The target is a DUF3489 domain-containing protein from Alphaproteobacteria.

Target sequence: MKKPISKAKRLSKKDQLLGMLRRKNGASIAEMMKATGWQEHTVRGFLSATIRKKLGLNLCSDEATGSKRRYHVA

Starting nanobody, numbered sequentially like the target: QVQLVESGGGLVQAGGSLRLSCAASGSISSIFMMGWYRQAPGKERELVAAINSDGGYTYYADSVKGRFTISRDNAKNTVYLQMNSLKPEDTAVYYCAAMRLVGRWPYWGQGTQVTVSS

Predicted complex (target, then binder):
């Protein structure tokens, strides 16, 4: 018998971050770092290279500054 | 803790449709994603579809794109999987799953059998 916690394919970090970014309130960089375990530069690289360039999505942010800035995909 | 109760499975002819439901209860405010996995005999459990908390993001496995639609009713804390154009290859036990944003252990339902006869 397998353990009560079964091993199954998890959502990728990409899909987890897309799930965060396509929420009404989006996500801050810190929240994305916590969810993925990534460093800040890795999260920012993902936003630019994957979200904006590869996927061609409209990444927006609010008026907040620094660590409080929230990003979302329109 | 989170409890997930699936319903809607059964026997259907190829080309037919079924709608699965998954009602969530308990400590549900922290659930980030809900979705459906399936496991056919002799195969590994695979992610079929998922939806985020407000419905703004959906995921579909390539094998079901265009045939299956995931949706949710937040007033009822219920997620649905509409399965159209069913094929014998869709035969499996379907499991509802819920994930928190932080943490590694999805919550699982008991599973519901879907059998598609040719």
């Amino acid at each position: 018998m397998k353990k009560p916690i079964s091993k199954a394919k998890r959502l990728s970090k990409k899909d987890q971050l897309l799930g965060m970014l396509r929420r009404k309130n989006g996500a801050s960089i810190a929240e994305m770092m916590k969810a993925t375990g990534w460093q800040e530069h890795t999260v920012r690289g993902f936003l630019s290279a994957t979200i904006r360039k590869k996927l061609g999505l409209n990444l927006c942010s609010d008026e907040a500054t620094g660590s409080k800035r929230r990003y979302h995909v329109a | 803790q989170v409890q997930l109760v699936e319903s809607g499975g059964g026997l259907v002819q190829a080309g037919g449709s079924l709608r699965l439901s998954c009602a969530a209860s308990g400590s549900i405010s922290s659930i980030f994603m809900m979705g459906w996995y399936r496991q056919a005999p002799g195969k590994e459990r695979e992610l079929v579809a998922a939806i985020n908390s407000d419905g703004g993001y959906t995921y579909y496995a390539d094998s079901v794109k265009g045939r299956f639609t995931i949706s949710r009713d937040n007033a009822k804390n219920t997620v649905y999987l509409q399965m159209n154009s069913l094929k014998p290859e869709d035969t499996a036990v379907y499991y509802c799953a819920a994930m928190r944003l932080v943490g590694r252990w999805p919550y699982w339902g008991q599973g519901t059998q879907v059998t598609v006869s040719s």

All structures and outcomes described here are computational predictions, untested by experiment.

The first trial, N52R+Y57F+R104G, is predicted to bind far worse than the starting design. It removes binder Asn52, which hydrogen-bonds to the target's Gly19 backbone, the Tyr57 hydroxyl, a partner for target Asp15, and the Arg104 side chain near target Arg10. The variant cannot be placed reliably, and no single substitution can be blamed.

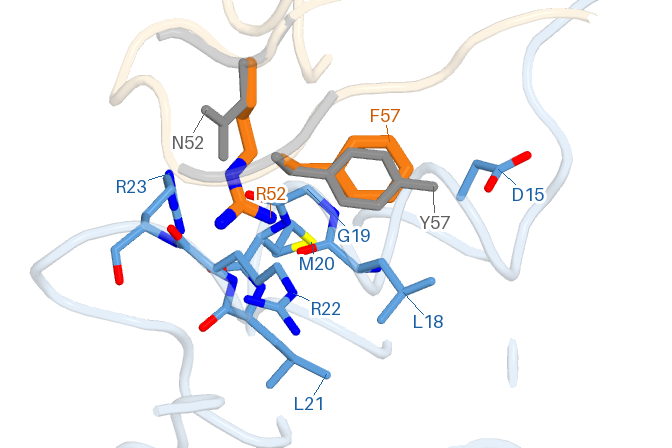
Y57F and N52R on the earlier pose near target Asp15, Gly19 and Arg22, with old side chains gray, new ones orange and target residues blue. These views use one predicted model apiece and draw its polar contacts as dashes; the discussion ignores those that don't recur across predictions.

D54E raises predicted affinity and becomes the current lead. Like the aspartate, this CDR2 glutamate lies against target Arg23 and hydrogen-bonds to the Lys24 backbone, while binder Asn52 gains a bond to the target's Arg22 backbone. The extra methylene may let the loop settle better while keeping a negative charge beside this basic stretch.

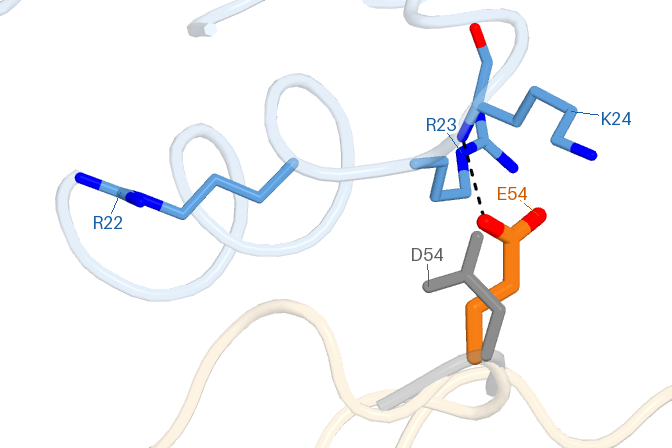
D54E beside target Arg22, Arg23 and Lys24.

Y57G is predicted to bind far worse. Binder Tyr57 hydrogen-bonds to target Asp15 and covers Asp15, Leu18, Gly19 and Arg22 along one helix. Glycine can do neither, and no dependable binding mode remains, which suggests that the tyrosine is an anchor.

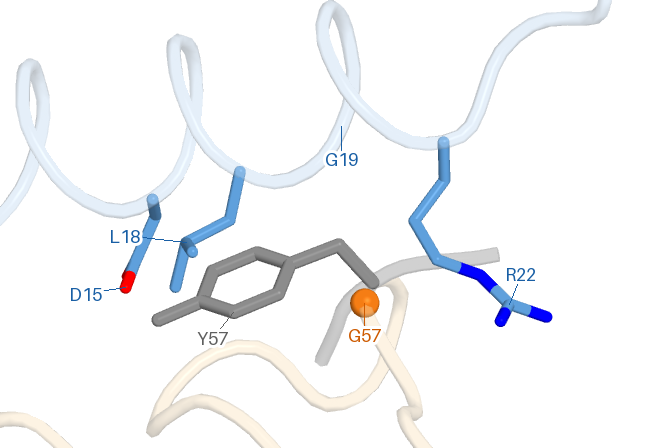
Y57G with target Asp15, Leu18, Gly19 and Arg22.

With Y59L+V102L+R104E, predicted affinity is higher, and all three substitutions are carried forward. Binder Tyr59 only grazed target Asp15, whereas leucine rests on both Leu11 and Asp15. In CDR3, Leu102 extends the valine's contact with target Lys34 to Ala35. Binder Arg104 bonded to the target's Ala35 backbone but sat near the like charges of Arg10 and Lys13; glutamate instead forms a salt bridge with Arg10. Better packing and relief of repulsion could both contribute.

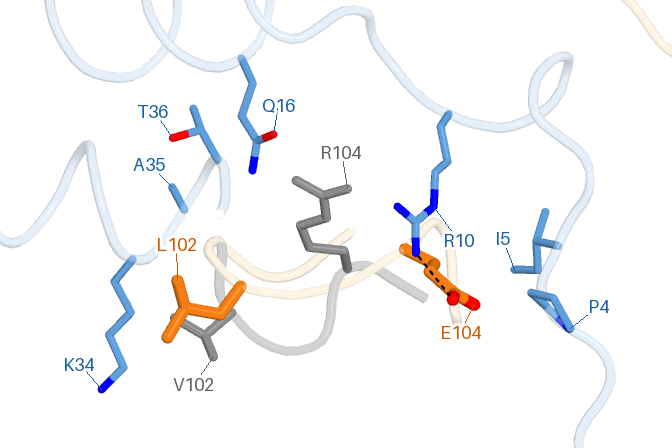
R104E and V102L near target Arg10, Lys34 and Ala35.

Y57M+L59M+L101F gives far lower predicted affinity. Besides losing the Tyr57 ring and hydroxyl, the binder alters its contact with target Leu11 and Asp15 and replaces Leu101, which lies against target Met20 and bonds through its backbone to Gln16. The modelled complex is too uncertain to show what the new side chains do.

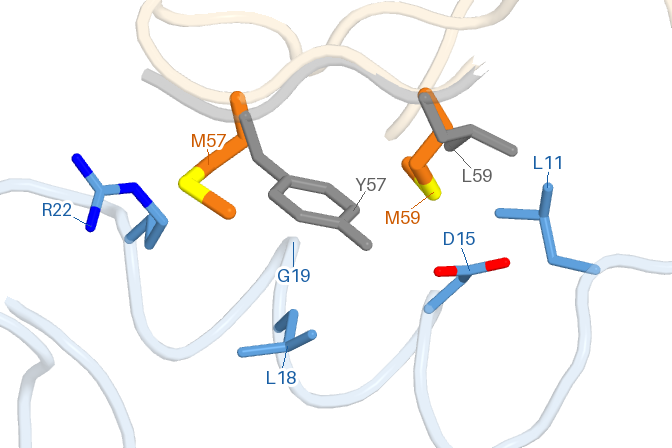
Y57M and L59M on the earlier pose, near target Leu11, Asp15 and Arg22.

The next trial, G56D+M99G, is also predicted to bind far worse, with no trustworthy placement. In the current lead, the Gly56 backbone hydrogen-bonds to target Arg22, and Met99 touches target Leu11. Adding a side chain at 56 may strain the CDR2 turn, while removing one at 99 may leave a hydrophobic gap.

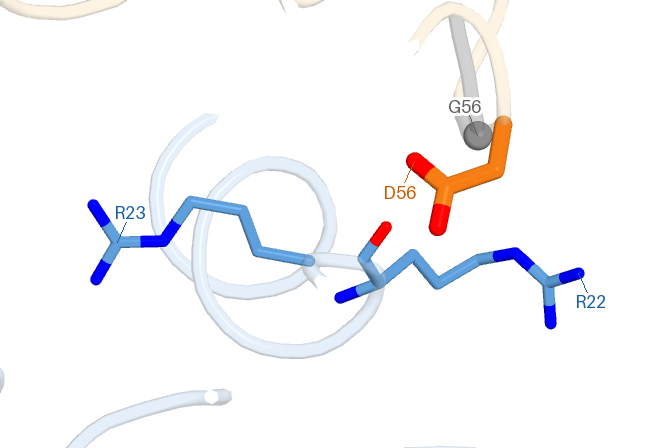
G56D on the earlier pose, beside target Arg22 and Arg23.

For F32M+Y57H, predicted affinity is far lower. Histidine keeps the hydrogen bond to target Asp15 but no longer packs against it. In CDR1, Phe32 covered target Gln16, Gly19 and Met20, whereas methionine meets Met20 and Arg23, and binder Leu101 loses its bond to Gln16. Preserving the Asp15 bond is apparently not enough when coverage of the helix shrinks.

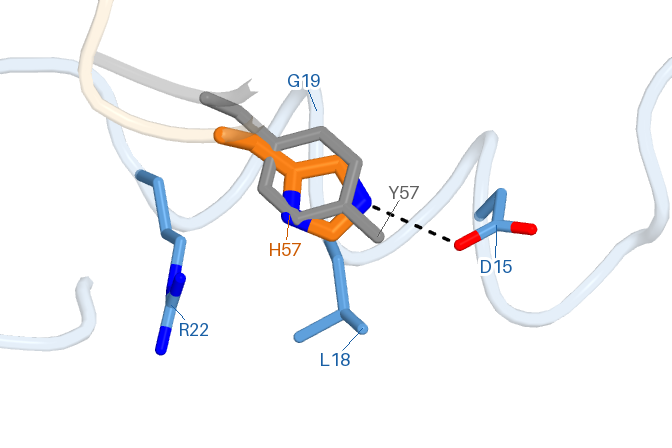
Y57H facing target Asp15, Leu18, Gly19 and Arg22.

N52L+G56D is predicted to bind worse. Leu52 touches target Gly19, Arg22 and Arg23 but cannot make the asparagine's hydrogen bond to the Gly19 backbone. Asp56 still bonds to target Arg22 through the main chain, yet binder Glu54 loses its hold on Arg23 and Lys24. The added packing seems a poor exchange for these polar contacts.

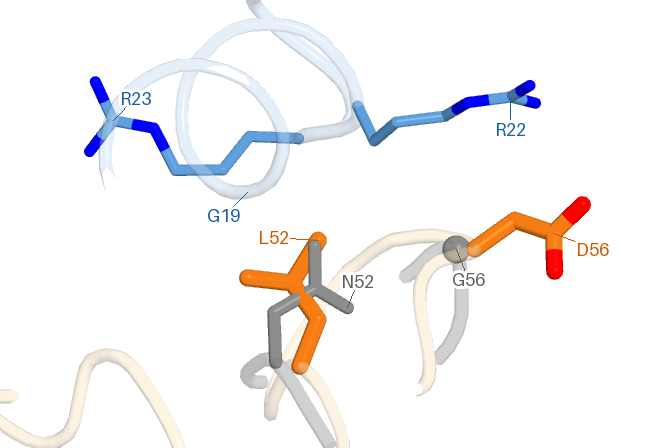
N52L and G56D near target Gly19, Arg22 and Arg23.

E54K lowers predicted affinity sharply and leaves the binding mode unresolved. The glutamate sat against target Arg23 and bonded to the Lys24 backbone. Lysine would bring positive charge to three consecutive basic residues, so repulsion is a likely cause, consistent with both acidic residues being accommodated here.

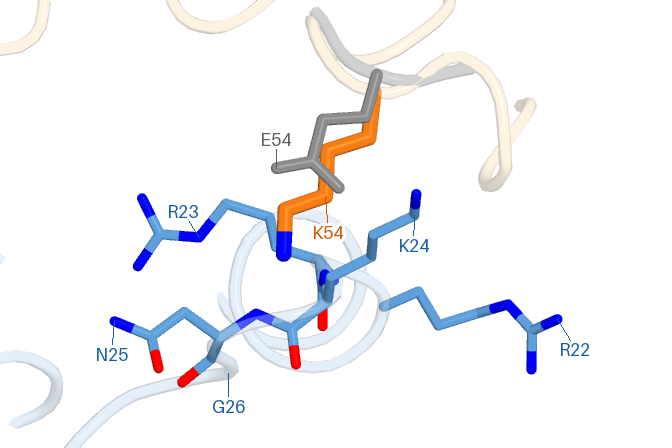
E54K on the earlier pose, beside target Arg22, Arg23 and Lys24.

Y57V+L101P+L102D is predicted to bind far worse and yields no credible complex. Valine lacks the tyrosine's reach along the target helix, proline constrains CDR3 where Leu101 met target Gln16 and Met20, and aspartate replaces a hydrophobic contact with target Lys34 and Ala35. Any of these could be damaging.

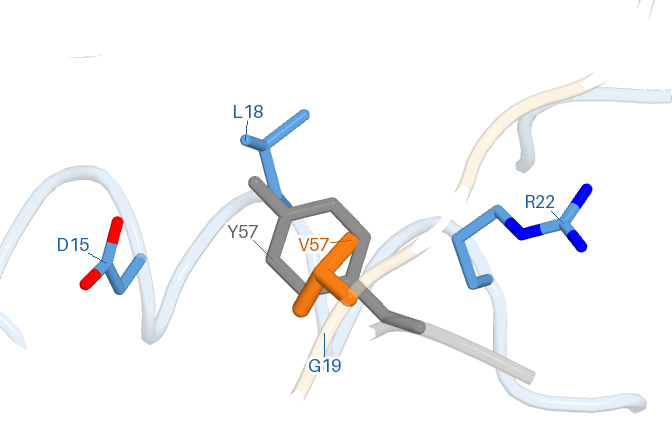
Y57V with target Asp15, Leu18, Gly19 and Arg22.

Predicted affinity is likewise far lower for F32P+Y57W+L102H, whose position on the target is uncertain. The binder gives up the Phe32 ring over target Gly19 and Met20, the Tyr57 hydroxyl at Asp15, and the leucine against Lys34 and Ala35. The effect of the bulkier tryptophan cannot be separated from the rest.

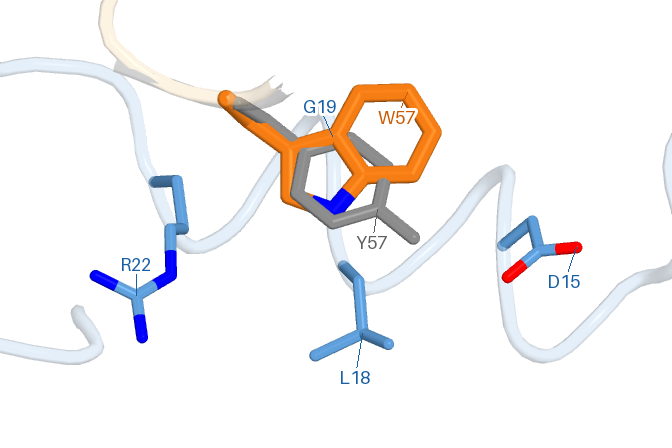
Y57W beside target Asp15, Leu18, Gly19 and Arg22.

L59M+L102Y is predicted to bind better and becomes the current lead. Met59 keeps the contact with target Asp15 but not Leu11, Tyr102 rests on target Lys34 and Ala35 as leucine did, and framework Tyr37 gains contact with target Ala8. The ring may offer the lysine's aliphatic chain a broader surface, but the contacts do not clearly explain the gain.

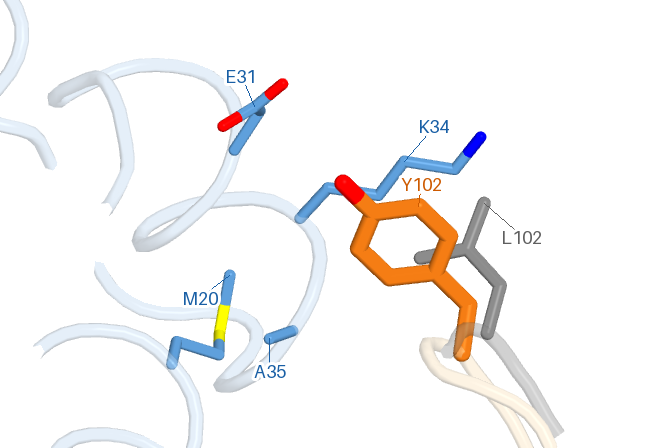
L102Y near target Met20, Glu31, Lys34 and Ala35.

Y57F+Y102L has lower predicted affinity. Phenylalanine covers the same target residues as Tyr57 but cannot hydrogen-bond to Asp15. Leu102 now only brushes target Arg10 and Gln16, away from Lys34 and Ala35, and binder Glu104 stops packing against Arg10. Both tyrosines may matter, though their contributions are not separated.

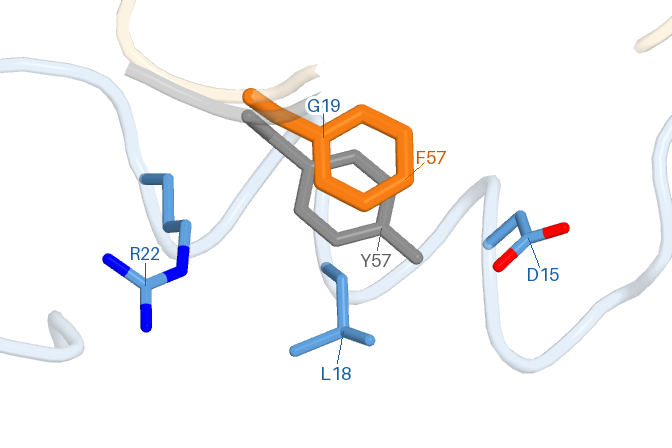
Y57F against target Asp15, Leu18, Gly19 and Arg22.

W105F leaves predicted affinity about the same and is not adopted. The CDR3 tryptophan touched target Leu11, whereas phenylalanine makes no consistent contact, and binder Glu104 loses its packing and salt bridge with target Arg10. These losses have little apparent cost, so removing arginine at 104 may have mattered more than forming that bridge.

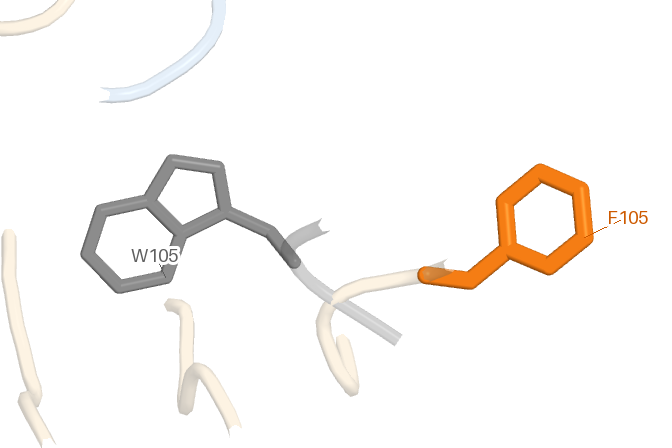
W105F with the old binder laid onto the new pose and no target residue close enough to draw.

G56R+Y57M is predicted to bind far worse, and the variant finds no reliable fit. Arginine adds bulk and positive charge where glycine lightly met target Arg22, while methionine again removes the ring and the bond to target Asp15. Either could unsettle CDR2.

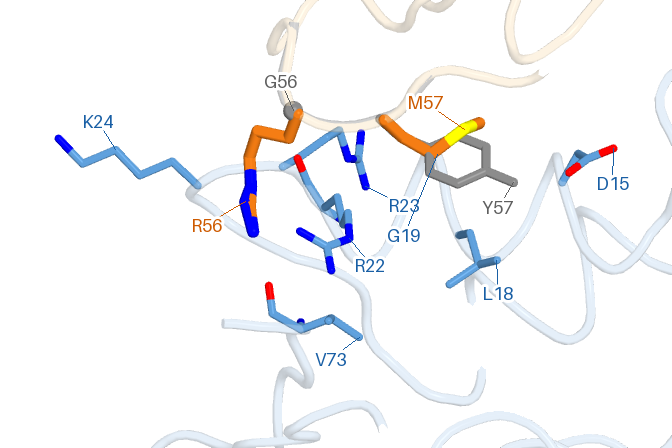
Y57M and G56R on the earlier pose, near target Asp15, Arg22 and Arg23.

With G56Q+Y102N, predicted affinity is far lower. Gln56 leans on target Arg22, but binder Asn52 loses its bond to that residue's backbone. The small, polar Asn102 leaves target Lys34 and only skims Arg10, Gln16 and Ala35. New contacts elsewhere, including binder Met59 with target Leu11, apparently do not compensate.

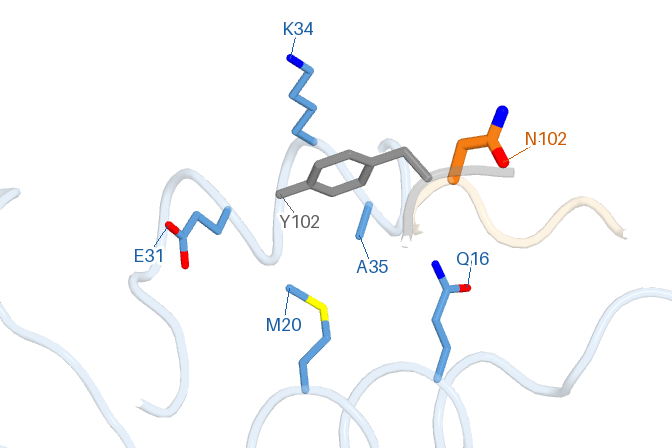
Y102N near target Gln16, Lys34 and Ala35.

M99I+L101Y is predicted to bind far worse. Position 99 touches target Leu11 only lightly with either residue. Tyr101 hydrogen-bonds to target Arg23 but gives up the leucine's contact with Met20 and backbone bond to Gln16, and binder Asn52 loses its bond to target Arg22. The larger side chain may fit poorly over Met20.

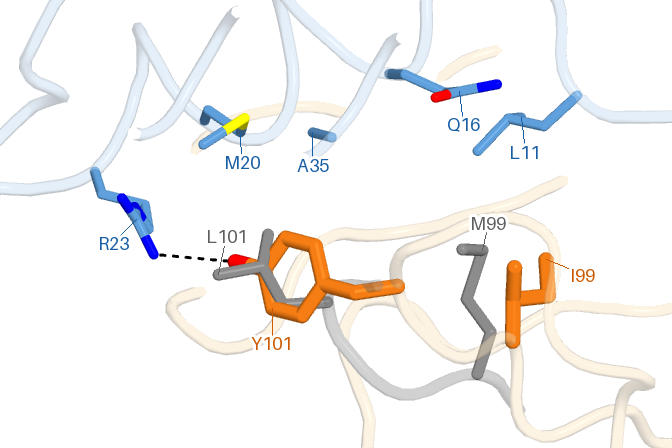
L101Y and M99I near target Leu11, Gln16, Met20 and Arg23.

Y57W+Y102P gives far lower predicted affinity. Tryptophan covers the tyrosine's site and reaches target Leu11, but makes no hydrogen bond to Asp15. Pro102 meets target Met20 instead of Lys34 and Ala35, and binder Tyr37 and Asn52 lose their bonds to the target's Lys9 and Arg22 backbones. A wider ring does not appear to offset these losses.

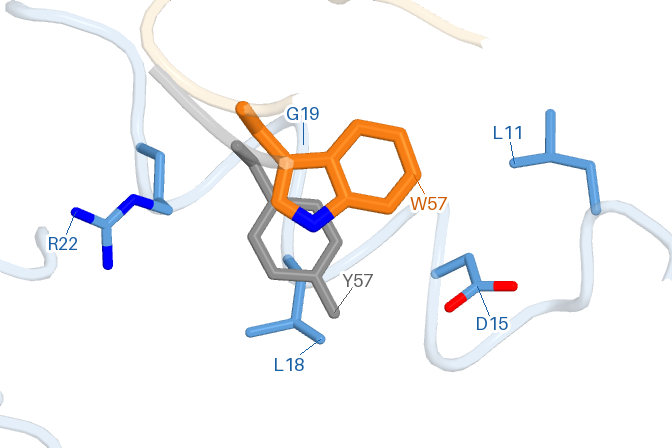
Y57W with target Leu11, Asp15, Leu18, Gly19 and Arg22.

The best design overall carries D54E+Y59M+V102Y+R104E. It is predicted to bind far better than the start, with a confidently modelled interface.

Final sequence: QVQLVESGGGLVQAGGSLRLSCAASGSISSIFMMGWYRQAPGKERELVAAINSEGGYTMYADSVKGRFTISRDNAKNTVYLQMNSLKPEDTAVYYCAAMRLYGEWPYWGQGTQVTVSS

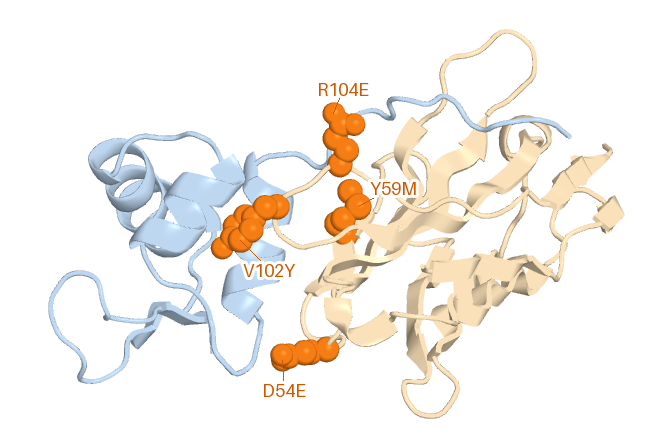
The final complex, with the target pale blue, the binder pale orange and side chains that differ from the start as orange spheres.

Against this target, the predictions favor a binder anchored by Tyr57, whose ring covers the helix from Asp15 to Arg22 and whose hydroxyl bonds to Asp15. Every variant replacing it fares worse, although only glycine is tried alone. Binder Asn52 supplies hydrogen bonds to the target backbone, and Phe32 and Leu101 provide hydrophobic cover for target Met20. Around target Ala8 to Leu11, binder Met33, Tyr37, Arg45 and Trp105 complete the interface, with phenylalanine tolerated at 105.

The predictions also favor acidic side chains facing the target's basic patches, most clearly Glu54 at Arg23 and Lys24, and probably Glu104 at Arg10. On evidence from combined substitutions, they prefer methionine at 59 beside target Asp15, glycine at 56, and a large side chain such as tyrosine at 102 against target Lys34 and Ala35. They disfavor positive charge at 54, small polar residues or proline at 102, and extra packing gained at the expense of the CDR2 hydrogen bonds.